# A nanobody against a Burkholderiaceae NUDIX hydrolase

The starting design was a nanobody (VHH) that sat across a β-strand and a neighbouring helix of its target, a NUDIX hydrolase from Burkholderiaceae. The structures, and every effect described here, were computed by a predictive model rather than measured.

Target sequence: MKERATILCRRANKILLVTRPRSRWALPGGTIHSGESPLDAARRELYEETRLDGIALHYAFLFGGLSKRHHVFIADVPRGCKAIASNEITSCRWFGRRRFETLAVSVPTRKIIELVTKMAAG

Starting nanobody: QVQLVESGGGSVQAGGSLRLSCAASGNISGINIAGWFRQAPGKEREGVAALFTRLRISYYADSVKGRFTVSLDNAKNTVYLQMNSLKPEDTALYYCAANEVIYGDGELEEKNYKYWGQGTQVTVSA

Folding the sequences together gives this model.
């Protein structure tokens, strides 16, 4: 099973999503390399995909999909930090909960966001 | 490398209460879900309650909703099952279970749990 680092970035009740060409929106993230810690992979992928750097990442949980395990981190992004689509990413945008309910997102992304939203509503 | 030890089982008359405890030890920092299962004589083991330990979200089987409550004491690394308004149908061997991985469904399915305790007997008499 592939191991992924997946980052849920929050800012003022919005969540950062990225998309690749012809793909549904997803949380930033990617494959954890051999010998790389999940935290280091999360930092690397977030920077590579969105240019966000220097933001504290907090481990949340390990989420299991059919083919991948997601090491999920939460980042509270300060206002003034700009996310810029980079590397293989076509767009990155901040979405509110209402917009997210109608947005075409990947299944793991939807489930992870729902779990974290339940935690916050708690 | 995770050990779970149940306690608090016993005999009680219908309408009574019991609190089960599940003490966790070993490499527990990665545990994200804890669950309670039970097996009555002649029946398959079934999920009763589950708690996402970091998310603090709980799930219950329909047969126990409103009567049972699962909770966590982080300081003691202990998960509890408070069982109120007990019925003879609740008589079973109760198991504590845990896992590192959350799947977002199947929270009461035993296949999603890696670590298991030895069980503690609960007997409810009419």

Residues are numbered sequentially along each chain, without an antibody numbering scheme. CDR3 lay along the target strand, where the backbone of its I102 hydrogen-bonded to the backbones of target L62 and G64 and its side chain rested on target F61. On either side, binder V101 met target L62 and binder Y103 met target G64, while binder D105 formed a salt bridge with K111 in the target helix.

From CDR1, N32 touched target F61 and hydrogen-bonded to target Y59. In CDR2, F52 leaned on target L115, R54 on target Y59 and I57 on target K118, and L55 sat among target F61, L115 and M119. Each variant was compared with its parent, the best design up to that point.

## Around the target's F61 and L62

The first variant combined L55I with V101K and was far less likely to bind, by the model. In the parent, binder L55 had touched target F61, L115 and M119, and binder V101 had covered target L62. The variant could not be placed reliably on the target. A lysine against a leucine was a plausible cost, but the effects of the two swaps could not be separated.

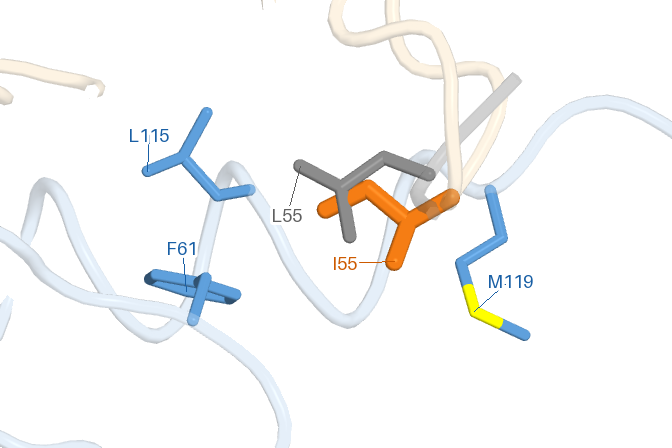
L55I beside target F61, L115 and M119, with the old side chain in gray, the new one in orange and the target's residues in blue. The close-ups each come from a single predicted structure, whose polar contacts are dashed; the text counts only contacts that most of the models share.

N32D lowered the predicted chance of binding. The asparagine had hydrogen-bonded to target Y59 and lain against F61, whereas the aspartate version found no dependable position. The two side chains are nearly the same shape, so the likely trouble was a negative charge beside aromatic rings, or the loss of the amide as a hydrogen-bond donor.

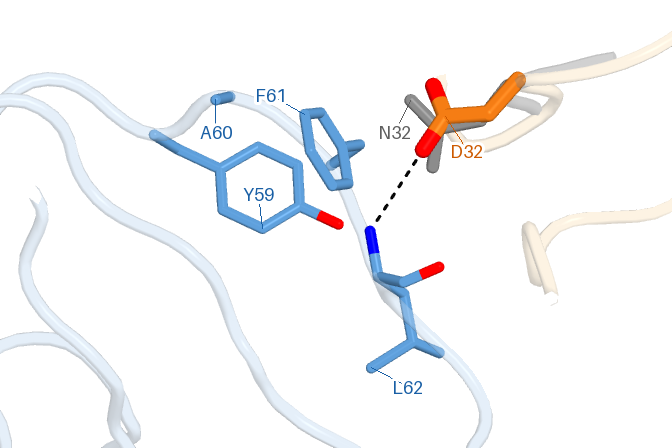
N32D with target Y59, A60, F61 and L62.

With N99D, the model's verdict was essentially unchanged. Neither asparagine nor aspartate at this CDR3 position kept up any contact with the target, which probably explained the indifference. The swap was not kept.

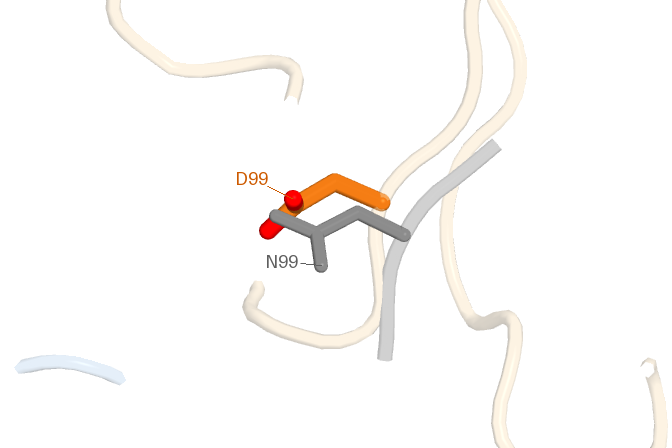
N99D, with no target residue near enough to be drawn.

N32Y made binding much less likely in the model. The asparagine's contacts with target Y59 and F61 gave way to an uncertain placement of the whole nanobody. A tyrosine can stack with other rings, but this spot seemed to lack the room for one.

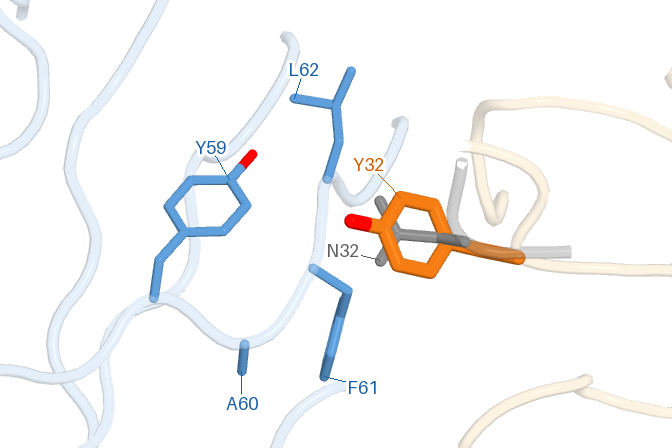
N32Y beside the target stretch from Y59 to L62.

## The CDR3 strand pairing and neighbouring CDR2

The model judged I102E far less likely to bind. The isoleucine had rested on target F61 while its backbone paired with L62 and G64, and with glutamate no convincing complex emerged. That pairing presumably pointed the side chain into a hydrophobic patch, where a carboxylate would lose its water and gain no partner.

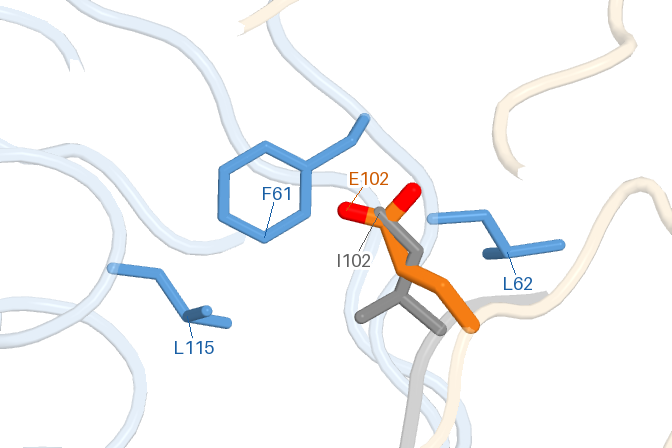
I102E, laid onto the parent's pose, with target F61, L62 and L115.

R54L came out less likely to bind in the prediction. Both arginine and leucine lay against target Y59, so the contacts did not explain the drop. An arginine can interact favorably with an aromatic ring through its charged end, though whether that mattered here was only a guess.

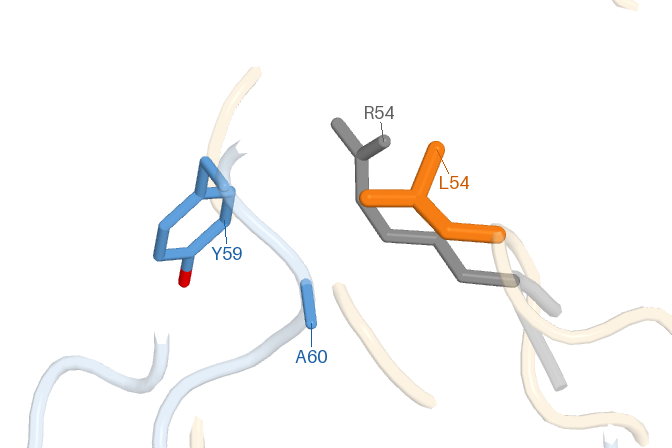
R54L next to target Y59 and A60.

I102V raised the modelled likelihood of binding and became the parent. Valine kept the backbone pairing with target L62 and G64 and the contact with F61, and it also reached target L115. Elsewhere, binder F52 gained target F61, binder E107 settled against target L115, and the binder's own Y59 hydrogen-bonded to the backbone of that leucine. The salt bridge from binder D105 to target K111 was lost. Valine is β-branched and hydrophobic like isoleucine but one carbon smaller, which may have let the nanobody seat itself more snugly.

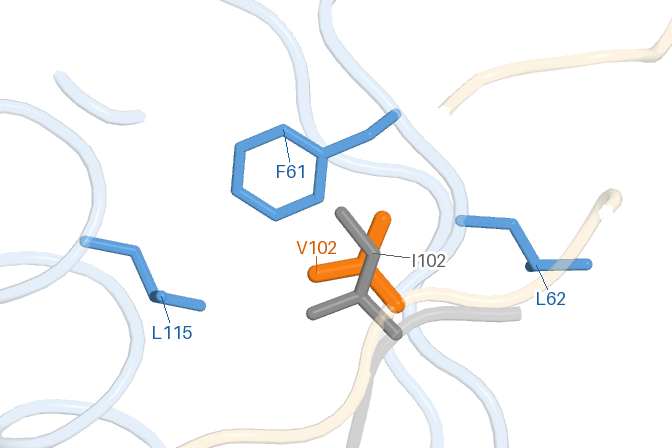
I102V among target F61, L62 and L115.

Swapping in F52D and Y59D together on the binder sharply reduced the predicted chance of binding. F52 had covered target F61 and L115, and binder Y59 had bonded to the backbone of target L115 and touched M119. The variant had no trustworthy placement. Trading rings for charges over a greasy surface was the probable cause, although this variant could not apportion the blame.

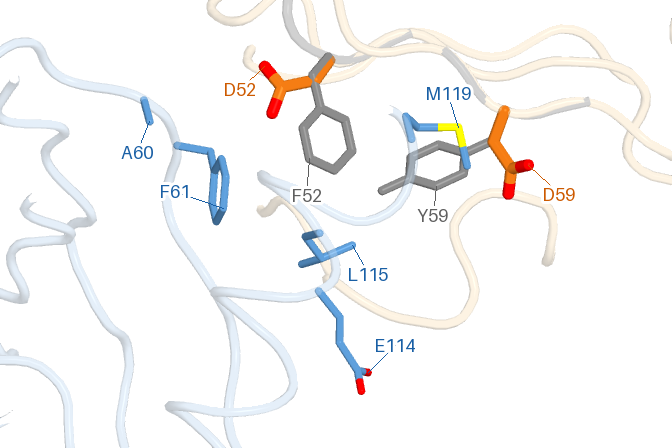
Binder swaps F52D and Y59D, laid onto the parent's pose, with target A60, F61, E114, L115 and M119.

A variant carrying R54Y and V102W was much less likely to bind, by the model. Binder R54 had lain on target Y59 and binder V102 against target F61 and L115, but the new complex was too uncertain to read. Tryptophan could well have crowded the backbone pairing, given that valine had outdone isoleucine there, but R54Y may also have contributed.

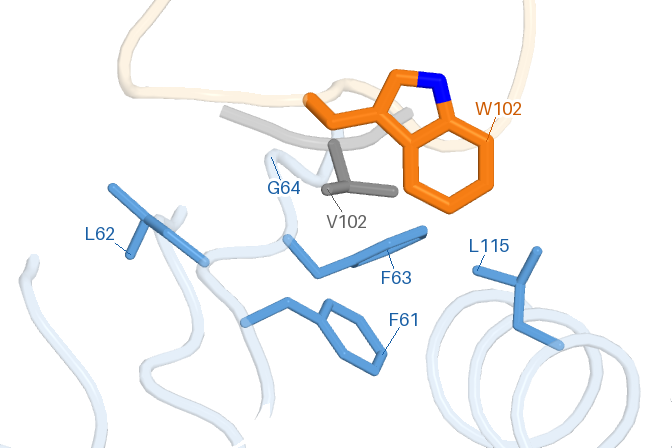
V102W with target F61, L62, F63, G64 and L115.

For V101Y, the computed likelihood of binding fell steeply. Valine had sat against target L62, and with tyrosine the model could not settle on a docking arrangement. A compact, β-branched residue favors an extended backbone, and it probably suited this position beside the strand pairing better than a long ring did.

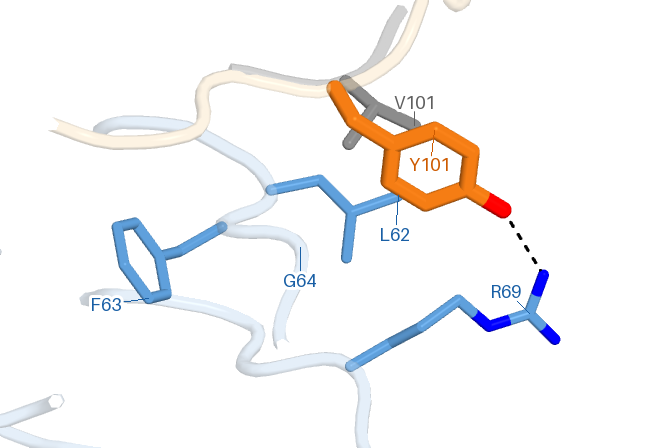
V101Y near target L62, F63, G64 and R69.

## The helix side and the strand face

I57M left the design about as likely to bind as its parent, by the model. In this parent the isoleucine touched target V116 and M119, whereas methionine reached M119 and the terminal G122. Binder Y59 lost its hydrogen bond to target L115, and binder E107 lost its contact with the same residue. This edge of the site seemed to accept either hydrophobic side chain, and isoleucine stayed.

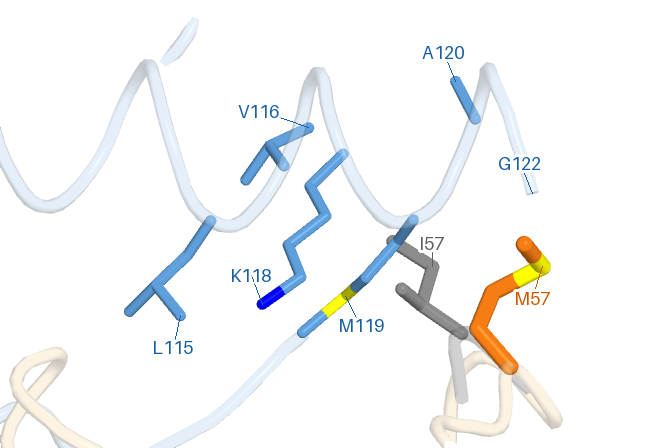
I57M with target L115, V116, K118, M119 and G122.

N32R was predicted to be far less likely to bind. The parent's asparagine still rested on target F61, while the arginine variant could not be docked with any certainty. With aspartate, tyrosine and arginine all unfavorable, the position appeared to prefer a side chain that was both small and neutral.

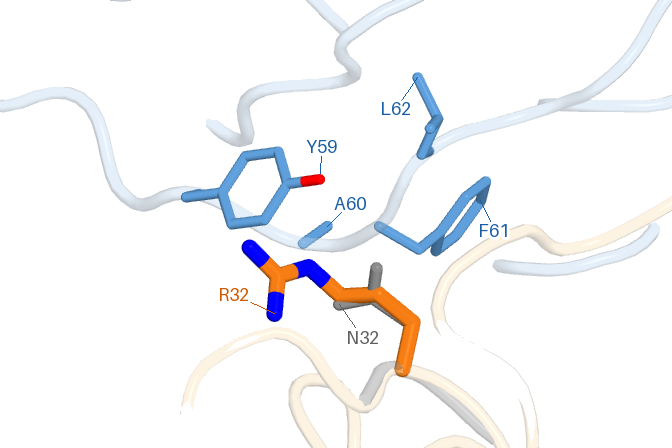
N32R, laid onto the parent's pose, beside target Y59, A60, F61 and L62.

G104Y reduced the chance of binding in the model. Glycine had only grazed target F63, K111 and L115. Tyrosine made fuller contact with target F63, L66 and K111, and binder E107 gained a salt bridge to K111, so the contacts alone did not account for the result. Perhaps the loop needed the backbone freedom of glycine more than it needed the added surface.

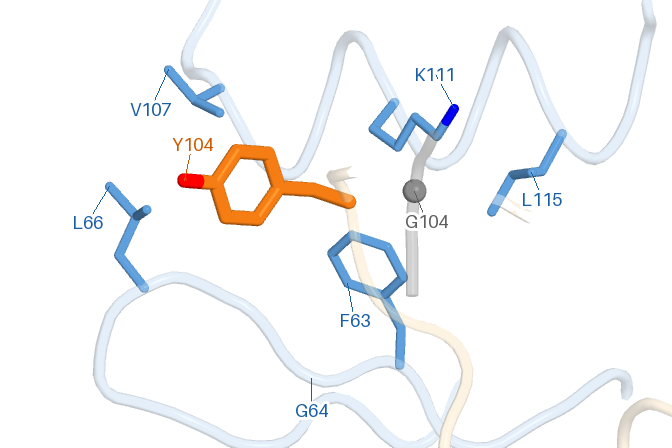
G104Y among target F63, G64, L66, V107, K111 and L115.

On its own, F52D made predicted binding far less likely. The phenylalanine had covered target F61 and L115, and the aspartate left the nanobody without a well-defined position. This swap was therefore damaging even with binder Y59 intact, most likely because it brought a charge onto the hydrophobic centre of the site.

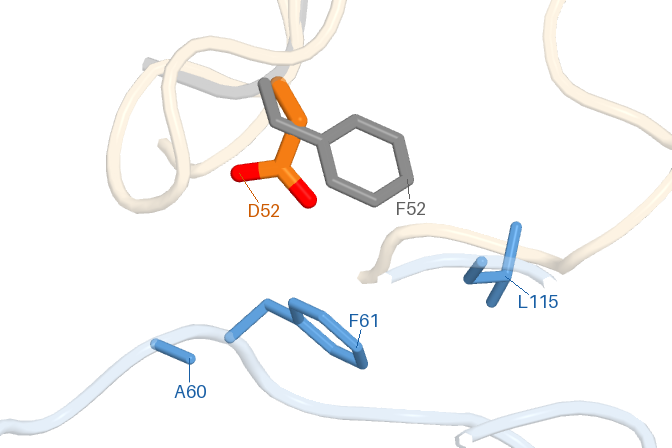
F52D, laid onto the parent's pose, with target A60, F61 and L115.

The model found D105Y less likely to bind. Old and new side chains alike only brushed target K111, and the differences lay elsewhere. Binder F52 came away from target F61, binder L55 left target A60, and binder Y59 lost its bond to the backbone of target L115. A change at the rim may thus have shifted how CDR2 sat.

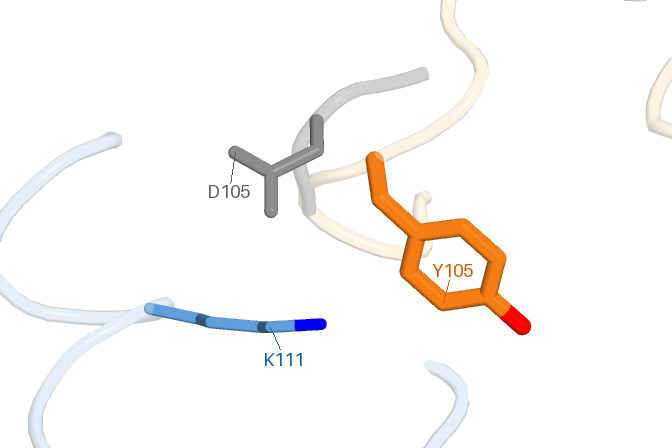
D105Y beside target K111.

## CDR2 over the target's A60 and F61

With L55V, binding became less likely in the prediction. Leucine had spanned target A60 and F61, but valine touched only A60. The shorter side chain apparently could not reach the ring.

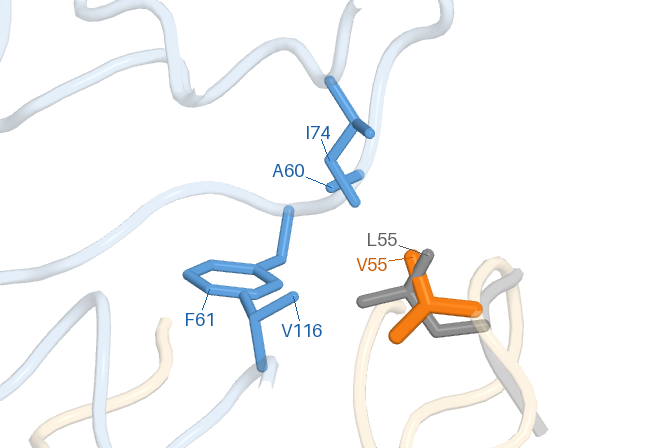
L55V with target A60, F61, I74 and V116.

The pair I28T and L55I was more likely to bind, by the model, and both swaps passed into the parent. Binder position 28 had no lasting contact with the target before or after, and I55 touched target A60 and F61 just as leucine had. The contacts did not explain the gain, and neither swap could be credited alone. The result did cast suspicion on V101K in the first variant, though that variant had a different parent.

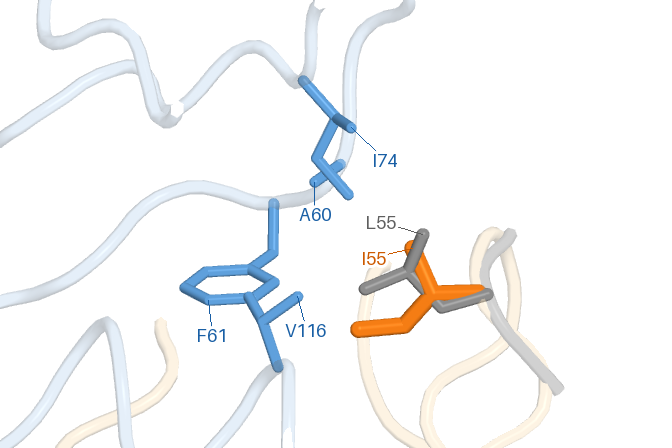
L55I with target A60, F61, I74 and V116.

F52L made the design far more likely to bind in the model and was carried forward. Phenylalanine had touched target F61 and L115, while leucine kept only F61. Its neighbours filled in: binder I55 reached target I74, binder Y59 came to lie against target L115, and binder V102 recovered a contact with L115 that had lapsed in the parent. A smaller side chain that was still hydrophobic probably let the surrounding residues close in, without the cost of burying an aspartate.

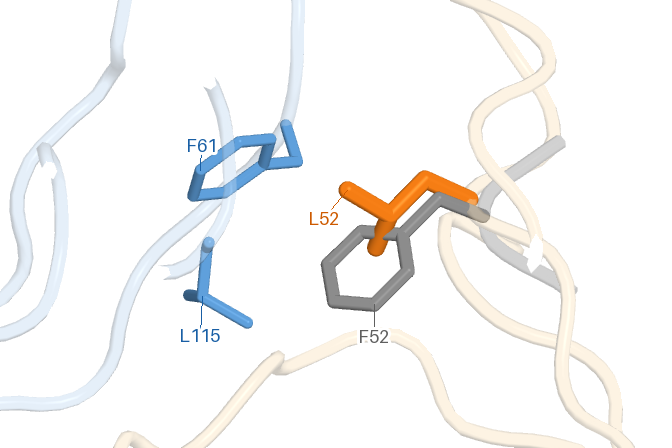
F52L beside target F61 and L115.

## The interface as a whole

The best design carried I28T, F52L, L55I and I102V. Its interface was predicted with confidence, and by the model it was far more likely to bind than the starting nanobody.

Final nanobody: QVQLVESGGGSVQAGGSLRLSCAASGNTSGINIAGWFRQAPGKEREGVAALLTRIRISYYADSVKGRFTVSLDNAKNTVYLQMNSLKPEDTALYYCAANEVVYGDGELEEKNYKYWGQGTQVTVSA

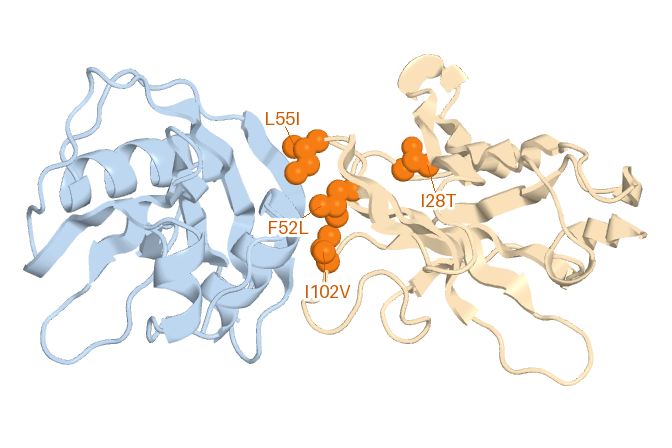
The final complex, with the target in pale blue, the binder in pale orange and the side chains that differ from the start as orange spheres.

The predictions favored a binder that paired its CDR3 backbone with target L62 and G64 and covered target F61 and L115 with modestly sized aliphatic side chains. On the binder, that meant valine at 102, leucine at 52, and isoleucine or leucine at 55, long enough to reach the ring of target F61. Around this core, they favored keeping a small, neutral asparagine at 32, arginine at 54, a compact valine at 101, glycine at 104 and aspartate at 105. Along the target helix, binder Y59 and E107 lay against L115, the backbone of binder S58 hydrogen-bonded to target K118 just beyond it, and binder position 57 accepted isoleucine or methionine.

The predictions disfavored new charges near target F61, at binder positions 32, 52 and 102, and the introduction of tyrosine at 32, 101, 104 or 105. On this surface, small adjustments to the shape of hydrophobic side chains did more for predicted binding than added bulk or charge.